The site on this PPOX class F420-dependent oxidoreductase posed a mixed chemical problem. A binder had to cover a helical surface rich in leucine and aromatic side chains while accommodating the charged and polar groups of the neighboring loops.

Target sequence: MNESNSARVLKSAKYVSLITFRKSGEPVRSPVWFARFGESPNSYGVITETNSGKVKRVRANSRIEVQVCDAKGGVKTDAPKFSGVARLVTGDQAVAVRKAISKRYGLTYKLFLIYLFFSGLFKKKDGLPETNIIFELEN

Starting binder, a 117-residue nanobody: QLQLVESGGGLVQAGGSLRLSCTASGSYDMIGWFRQGPGKEREFVASILSSNGRTYYVDSVKGRFTISRDNAKNTLYLQMNSLKSEDTAVYYCAAFNVIGGILVEHWGKGTRVTVSS

Here is the predicted structure of the unmutated complex.
């Protein structure tokens, strides 16, 4: 059997709302780019922005949910919600996730890098090594 | 929905000039010009960032093309001077918003520029 329900739904999706949870249990939603990543067909990579709240929340609670969303994070009323577990990656794996995102989003990703460079956002004193997210959906 | 309407394309002799315009219906974080020549992939030409007004050009058009903006009319311009046959392309206005760490793109329909020798 080749394709989970989440894999089928996400195959055609441009964005997902990645749901992470505060210590209180409050959900925090953000639209993200995502790309298939790793050996499992249900495993996906997400790049993060500098000083990402997503990274902080995943570090504290690895449970996540995703829904297909539009570019502004809008979710249709009956959009299926998929549950999963996330982990943080650095070093070579973080680079590999970035490459997967770059491959999937192409010119749009290049334009995003241009925006970051010329807007001055890359100069923020985050100094921190790149930390990206891999999540695996339960099906 | 952010809409972009281009104008100003046409036929021009090599060495000549054209001015393209693009009127946007809303706000954006970055706006620019892109072009697609015959049999080629779409390529970046020039852009302006809304936040600080900084401009950026691809090397092949530096010194010949000037991007500018009239904020009161929400209109972007591309002044194209010293045109070459290699500048023949469909020119697209595109605007971008950054939302939640992703780039959201909006494209115009394009305006055709033909440079004859």
């Amino acid at each position: 059997m080749n394709e989970s329900n989440s894999a089928r739904v996400l195959k055609s999706a441009k964005y997902v709302s990645l749901i992470t949870f505060r210590k209180s249990g409050e959900p925090v939603r953000s639209p993200v780019w995502f790309a298939r990543f790793g050996e499992s067909p249900n495993s996906y990579g997400v790049i993060t922005e500098t000083n990402s709240g997503k990274v902080k929340r995943v570090r504290a609670n690895s449970r996540i949910e995703v829904q297909v969303c539009d570019a502004k994070g809008g979710v249709k009323t009956d959009a299926p919600k998929f549950s999963g577990v996330a982990r943080l990656v650095t070093g070579d794996q973080a680079v590999a996730v970035r490459k997967a995102i770059s491959k999937r989003y192409g010119l749009t990703y290049k334009l995003f890098l241009i925006y970051l460079f010329f807007s001055g956002l890359f100069k923020k004193k985050d100094g921190l090594p790149e930390t990206n997210i891999i999540f695996e959906l339960e099906n | 929905q952010l809409q972009l309407v281009e104008s100003g394309g046409g036929l021009v002799q090599a060495g000549g000039s054209l001015r393209l315009s693009c009127t946007a219906s809303g706000s954006y974080d970055m706006i620019g010009w892109f072009r697609q020549g015959p049999g080629k992939e779409r390529e970046f030409v020039a852009s302006i960032l809304s936040s600080n007004g900084r401009t950026y050009y691809v090397d092949s058009v530096k010194g010949r093309f000037t991007i500018s903006r009239d904020n009161a009319k929400n209109t972007l311009y591309l002044q194209m001077n010293s045109l070459k046959s290699e500048d023949t392309a469909v020119y697209y206005c595109a605007a971008f918003n950054v939302i939640g760490g992703i780039l959201v793109e909006h494209w115009g329909k394009g305006t055709r520029v033909t440079v004859s020798s």

Residues are numbered sequentially along each chain, not by an antibody scheme. All structures and binding effects here came from computation rather than experiment.

In the starting model, the binder's first two variable loops, CDR1 and CDR2, met the target's helical surface at Tyr115, Phe118 and Ser119. CDR3 stretched from that surface across target Trp33 to Ala71 and Lys72.

## Variant 1: M30D+R54K

Binder Met30, in CDR1, rested against target Tyr115, while Arg54, in CDR2, only grazed target Phe118. The complex bearing M30D+R54K was predicted to be far looser than the starting one, and both mutations were dropped. No reliable binding geometry emerged. A carboxylate on a hydrophobic surface seemed a likelier problem than the conservative lysine swap, but the two were not separated.

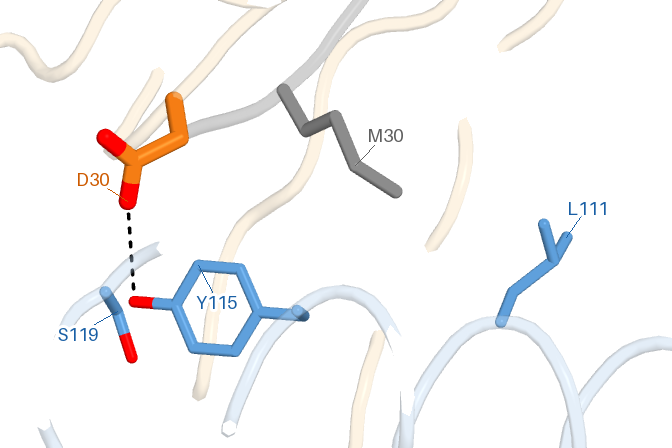
M30D beside target Leu111, Tyr115 and Ser119, with the old side chain gray, the new one orange and target residues blue. These views use one predicted model apiece and draw its polar contacts as dashes; the text counts only contacts that most of the models share.

## Variant 2: E105Y

Binder Glu105, in CDR3, formed a salt bridge with target Lys14 and lay against Thr108, to which it hydrogen-bonded. It was changed to tyrosine, and the computed outcome was a steep decline in binding. The binder could not be placed with confidence, and glutamate stayed. Tyrosine cannot supply the charge pair and may be too bulky to reproduce the hydrogen bond.

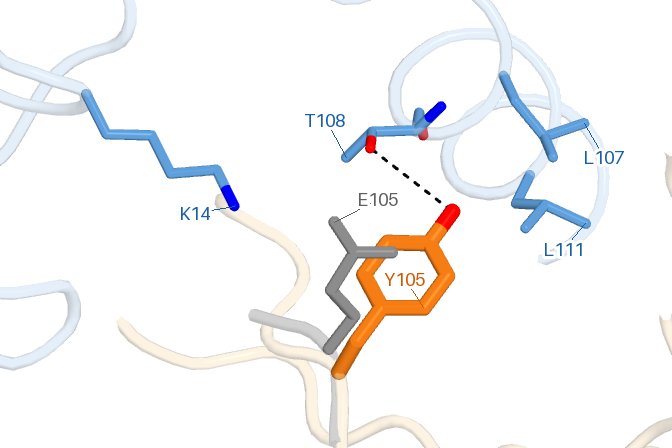
E105Y near target Lys14, Leu107, Thr108 and Leu111.

## Variant 3: R54V+E105Y

Binder Arg54, at the fringe of target Phe118, became valine, while Glu105, the partner of target Lys14 and Thr108, again became tyrosine. Predicted binding went down sharply, with no dependable model of the complex, so the starting design stood. E105Y had been damaging alone, and valine evidently did not rescue it.

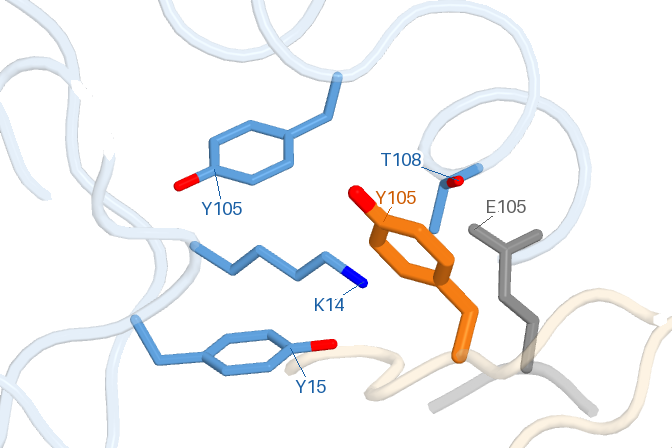
The binder's E105Y near target Lys14, Tyr15, Tyr105 and Thr108.

## Variant 4: F96Y+L103W

In the binder's CDR3, Phe96 touched target Leu111, and Leu103 nestled among target Trp33, Thr108, Leu111 and Phe112. In the predictions, F96Y+L103W seemed strongly unfavorable to binding and was set aside. The contacts could not be assigned reliably. Tryptophan may have overfilled the leucine's niche, or the new hydroxyl may have been buried without a partner.

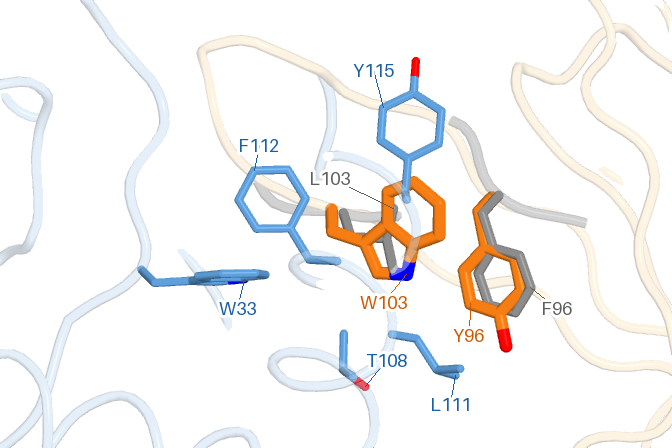
F96Y+L103W among target Trp33, Thr108, Leu111, Phe112 and Tyr115.

## Variant 5: I99F+L103T

Binder Ile99, in CDR3, leaned on target Lys72, and Leu103 sat between target Trp33 and the helical surface. The complex bearing I99F+L103T was expected to be looser than the starting one, so neither mutation was kept. Its geometry was uncertain. Threonine, being smaller and more polar than leucine, plausibly left the hydrophobic niche underfilled, though this pair could not establish that.

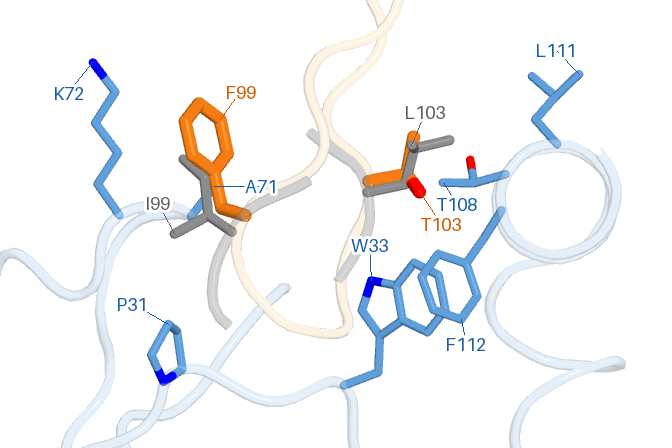
I99F+L103T with target Pro31, Trp33, Ala71, Lys72, Thr108, Leu111 and Phe112.

## Variant 6: G101F

Binder Gly101, in CDR3, made only glancing contact with target Trp33, Glu49 and Phe112. It was changed to phenylalanine, and the modelled outcome was an improvement in binding. The ring reached target Ile47, Thr48, Glu49, Phe112, Leu116 and Pro129, probably filling a largely hydrophobic recess that glycine had left empty. This became the best design so far and the base for further mutations.

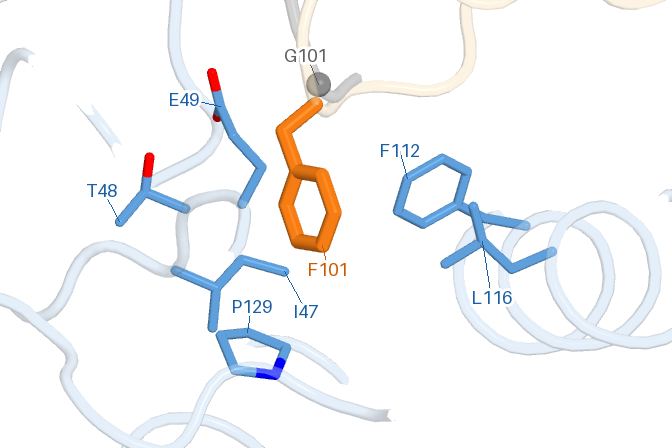
G101F among target Ile47, Thr48, Glu49, Phe112, Leu116 and Pro129.

## Variant 7: F96W

Binder Phe96, lying against target Leu111, was enlarged to tryptophan. Predicted binding went down relative to the G101F design, and phenylalanine was retained. The indole still touched only Leu111, while binder Leu49 lost its contact with target Ser119. The extra bulk may have nudged the binder along the helix without finding a new partner.

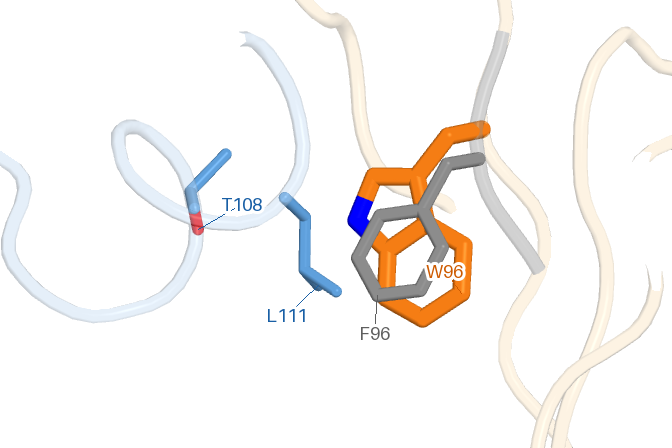
F96W beside target Thr108 and Leu111.

## Variant 8: L49F+Y56F

Around the binder's CDR2, Leu49 contacted target Tyr115, Phe118 and Ser119, and Tyr56 lay on target Phe118. Placed in the best design so far, L49F+Y56F seemed inconsequential for computed binding and was not adopted. Both phenylalanines kept their predecessors' partners. This suggested that position 49 had room for a ring and that the hydroxyl at 56 added little in this background.

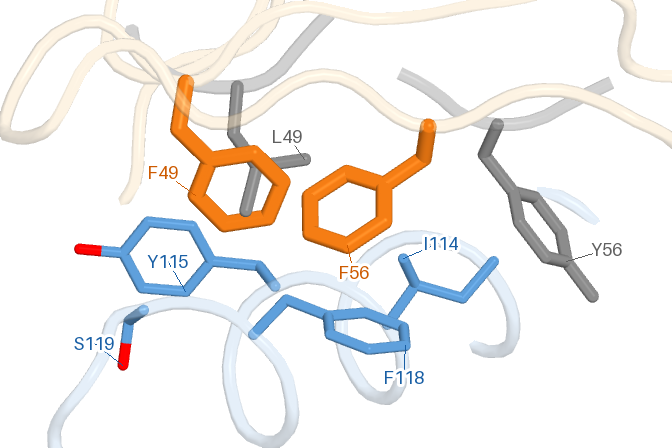
L49F+Y56F against target Ile114, Tyr115, Phe118 and Ser119.

## Variant 9: I99F

In the best design so far, binder Ile99 just brushed target Ala71 and Lys72. The complex bearing I99F was predicted to be about as tight as before, and isoleucine stayed. The ring settled against Lys72, perhaps too exposed there to gain much. This tolerance pointed to L103T as the liability in variant 5, although the background differed.

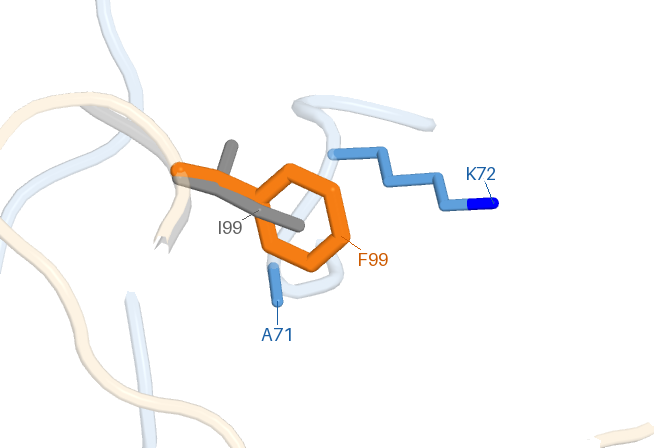
I99F beside target Ala71 and Lys72.

## Variant 10: D29Y+I102R

Binder Asp29, in CDR1, skimmed target Tyr115, while Ile102, in CDR3, covered target Tyr15, Val32 and Trp33. With D29Y+I102R, the computed outcome was a decline in binding, and the pair was discarded.

Locally the interface looked richer. Tyr29 rested on target Tyr115, and Arg102 kept the isoleucine's partners, added target Pro31 and hydrogen-bonded to the backbone of Pro31 and Ala71. However, binder Leu49 lost target Phe118 and Ser119. That loss, or the cost of stripping water from arginine, may have outweighed the new contacts.

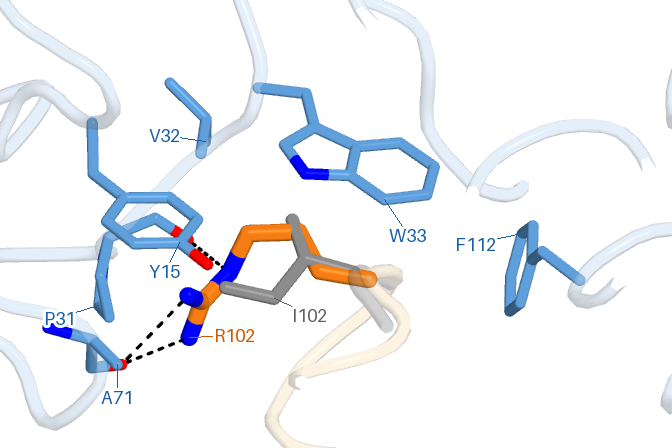
I102R among target Tyr15, Pro31, Val32, Trp33, Ala71 and Phe112.

## Variant 11: L103D

Binder Leu103, enclosed by target Trp33, Thr108, Leu111 and Phe112, became aspartate. Predicted binding fell sharply, so leucine remained. Aspartate lost Leu111 but kept the other neighbors, and binder Phe44 picked up target Ile114. The likely penalty was burying a charge among nonpolar side chains, consistent with the setbacks of the pairs containing threonine or tryptophan here.

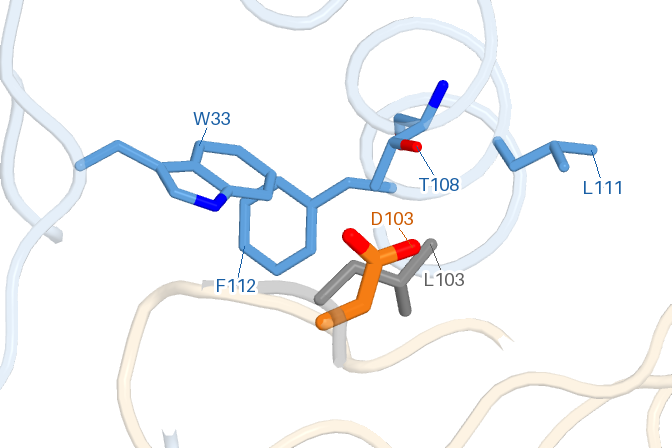
L103D among target Trp33, Thr108, Leu111 and Phe112.

## Variant 12: M30W+N97E

Binder Met30 now touched target Leu111, and Asn97, in CDR3, had no consistent partner. In the predictions, M30W+N97E seemed favorable to binding, and both mutations joined G101F in the best design so far.

Trp30 spread over target Leu111, Ile114, Tyr115 and Phe118, while Glu97 formed a salt bridge with target Lys72. Binder Ile99 also settled on Lys72, though binder Glu105 lost its bridge to target Lys14. Broader hydrophobic cover and the new charge pair were both plausible contributors, and neither was tested alone.

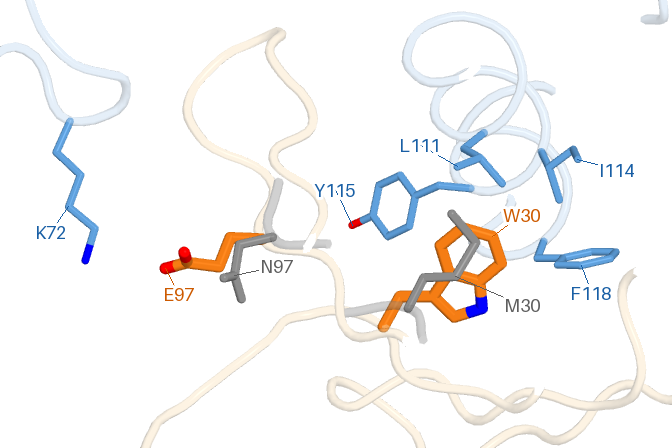
M30W+N97E with target Lys72, Leu111, Ile114, Tyr115 and Phe118.

## Variant 13: L49T+V98W

Binder Leu49 met target Tyr115, Phe118 and Ser119, and binder Val98, in CDR3, also touched Tyr115. The complex bearing L49T+V98W was predicted to be much looser than with the best design so far, and the pair was dropped. No trustworthy arrangement was found. Tryptophan may have crowded the helix, or threonine may have been too polar for the aromatic patch.

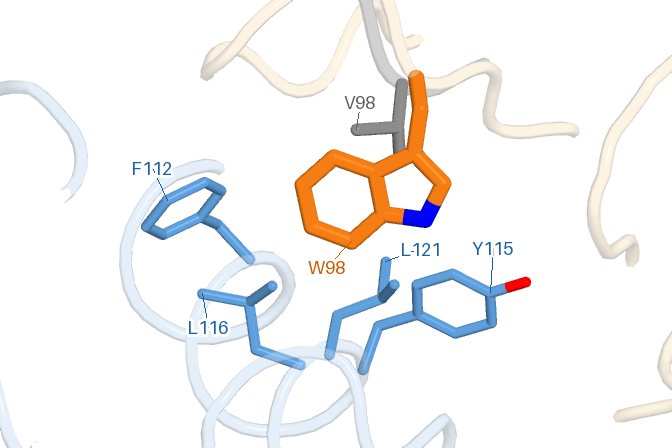
V98W near target Phe112, Tyr115, Leu116 and Leu121.

## Variant 14: L49V+F101Y

Binder Leu49, against target Tyr115, Phe118 and Ser119, became valine. Binder Phe101, in the recess bounded by target Ile47, Thr48, Glu49, Phe112, Leu116 and Pro129, became tyrosine. The modelled outcome was an improvement in binding, and both mutations were carried forward.

Val49 gave up target Tyr115, and Tyr101 gave up target Leu116 and Pro129. Elsewhere, the binder's framework Phe44 gained target Phe118, and binder Leu103 lost target Thr108. These contacts did not clearly explain the gain. Valine may have let the framework approach the helix, or tyrosine may have suited the recess's polar rim.

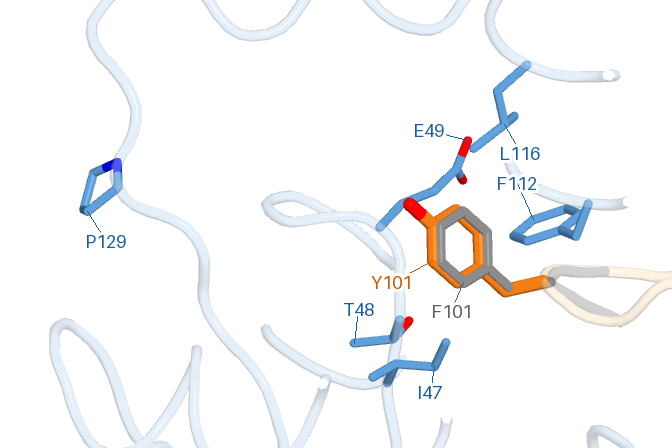
F101Y with target Ile47, Thr48, Glu49, Phe112, Leu116 and Pro129.

## Variant 15: N52L

Binder Asn52, a CDR2 residue in light contact with target Phe118 and Ser119, became leucine. Computed binding went down steeply, and asparagine stayed. Leucine merely grazed Ser119, and binder Ile102 lost target Ala71, changes too small to explain the result. Asn52 had hydrogen-bonded to the backbone of Phe118 in the starting model, so its amide may have served there intermittently or helped shape the loop.

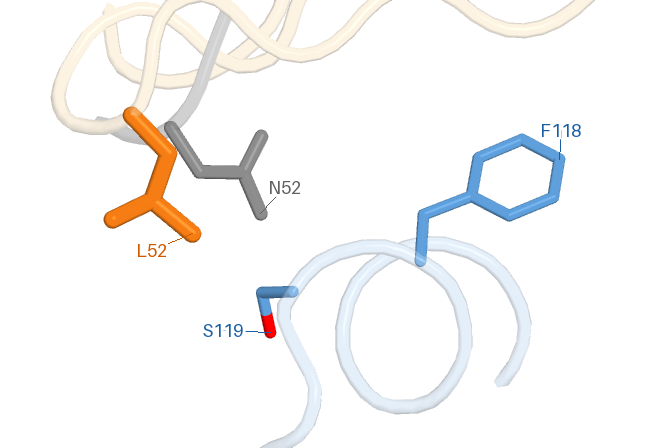
N52L beside target Phe118 and Ser119.

## Variant 16: Y56I+I99Y

Binder Tyr56 now both lay on target Phe118 and hydrogen-bonded to its backbone, while Ile99 touched target Ala71 and Lys72. Placed in the best design so far, Y56I+I99Y seemed unfavorable to predicted binding and was not kept.

Both new residues retained their neighbors, but the hydrogen bond from position 56 vanished. Binder Phe44 also left target Phe118, and Glu97 lost its bridge to target Lys72. These losses apparently outweighed the gains, in which binder Arg54 touched Phe118 and bonded to its backbone, and Tyr101 reached target Leu116. Either mutation could have been responsible.

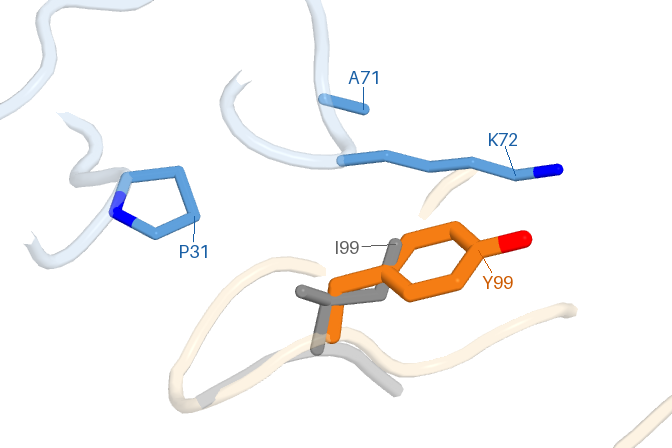
I99Y near target Pro31, Ala71 and Lys72.

## Variant 17: S47G

Binder Ser47, at the base of CDR2, scarcely reached target Phe118. The complex bearing S47G was expected to be looser than with the best design so far, so serine remained. Glycine made no lasting contact, and binder Trp30 and Phe44 both lost Phe118. In exchange, binder Asn52 bonded to that residue's backbone and Leu103 regained target Thr108. Serine may have acted indirectly, supporting the side chains gathered around Phe118.

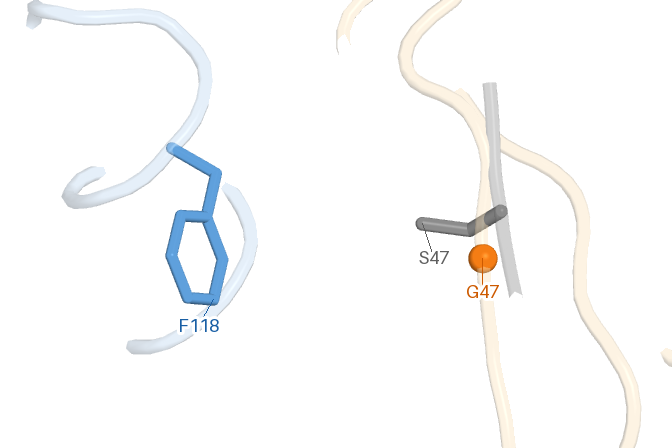
S47G beside target Phe118.

## The best design overall

Variant 14 ranked highest, carrying M30W+L49V+N97E+G101Y relative to the start. It was predicted to bind far better than the starting nanobody, and its interface was modelled with confidence.

Final sequence: QLQLVESGGGLVQAGGSLRLSCTASGSYDWIGWFRQGPGKEREFVASIVSSNGRTYYVDSVKGRFTISRDNAKNTLYLQMNSLKSEDTAVYYCAAFEVIGYILVEHWGKGTRVTVSS

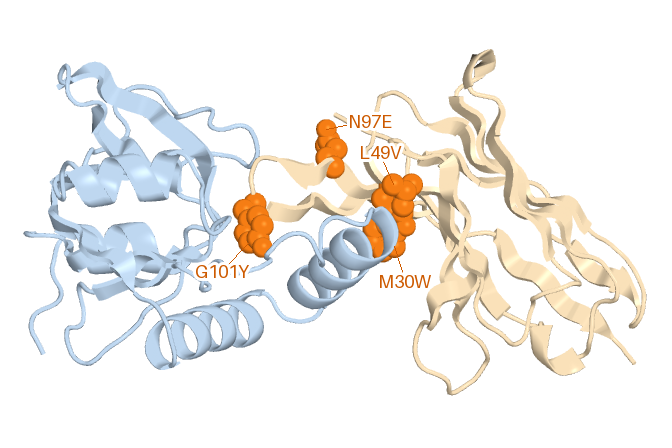
The whole final complex, with the target pale blue, the binder pale orange and side chains that differ from the start as orange spheres.

## What this target wants

The predictions favored broad hydrophobic cover of the target's helical surface. Binder Trp30, Phe34 and Phe96 met target Leu111, Val98 met Tyr115, and Trp30, Phe44, Val49 and Tyr56 surrounded Phe118. They also favored an aromatic ring at binder position 101, the only gain traced to a single mutation, with aliphatic residues at 102 and 103 against target Trp33. Binder positions 49 and 99 tolerated some nonpolar variation.

Around this core, the preferred design placed binder Glu97 by target Lys72 and Glu105 by target Thr108, and it kept Ser47 and Asn52 despite their slight contacts. Single mutations argued against aspartate at binder position 103, tyrosine at 105, leucine at 52, tryptophan at 96 and glycine at 47. Paired mutations cautioned, less conclusively, against charge at 30 or 102, extra bulk at 98 or 103, threonine at 49 or 103, and losing the ring at 56.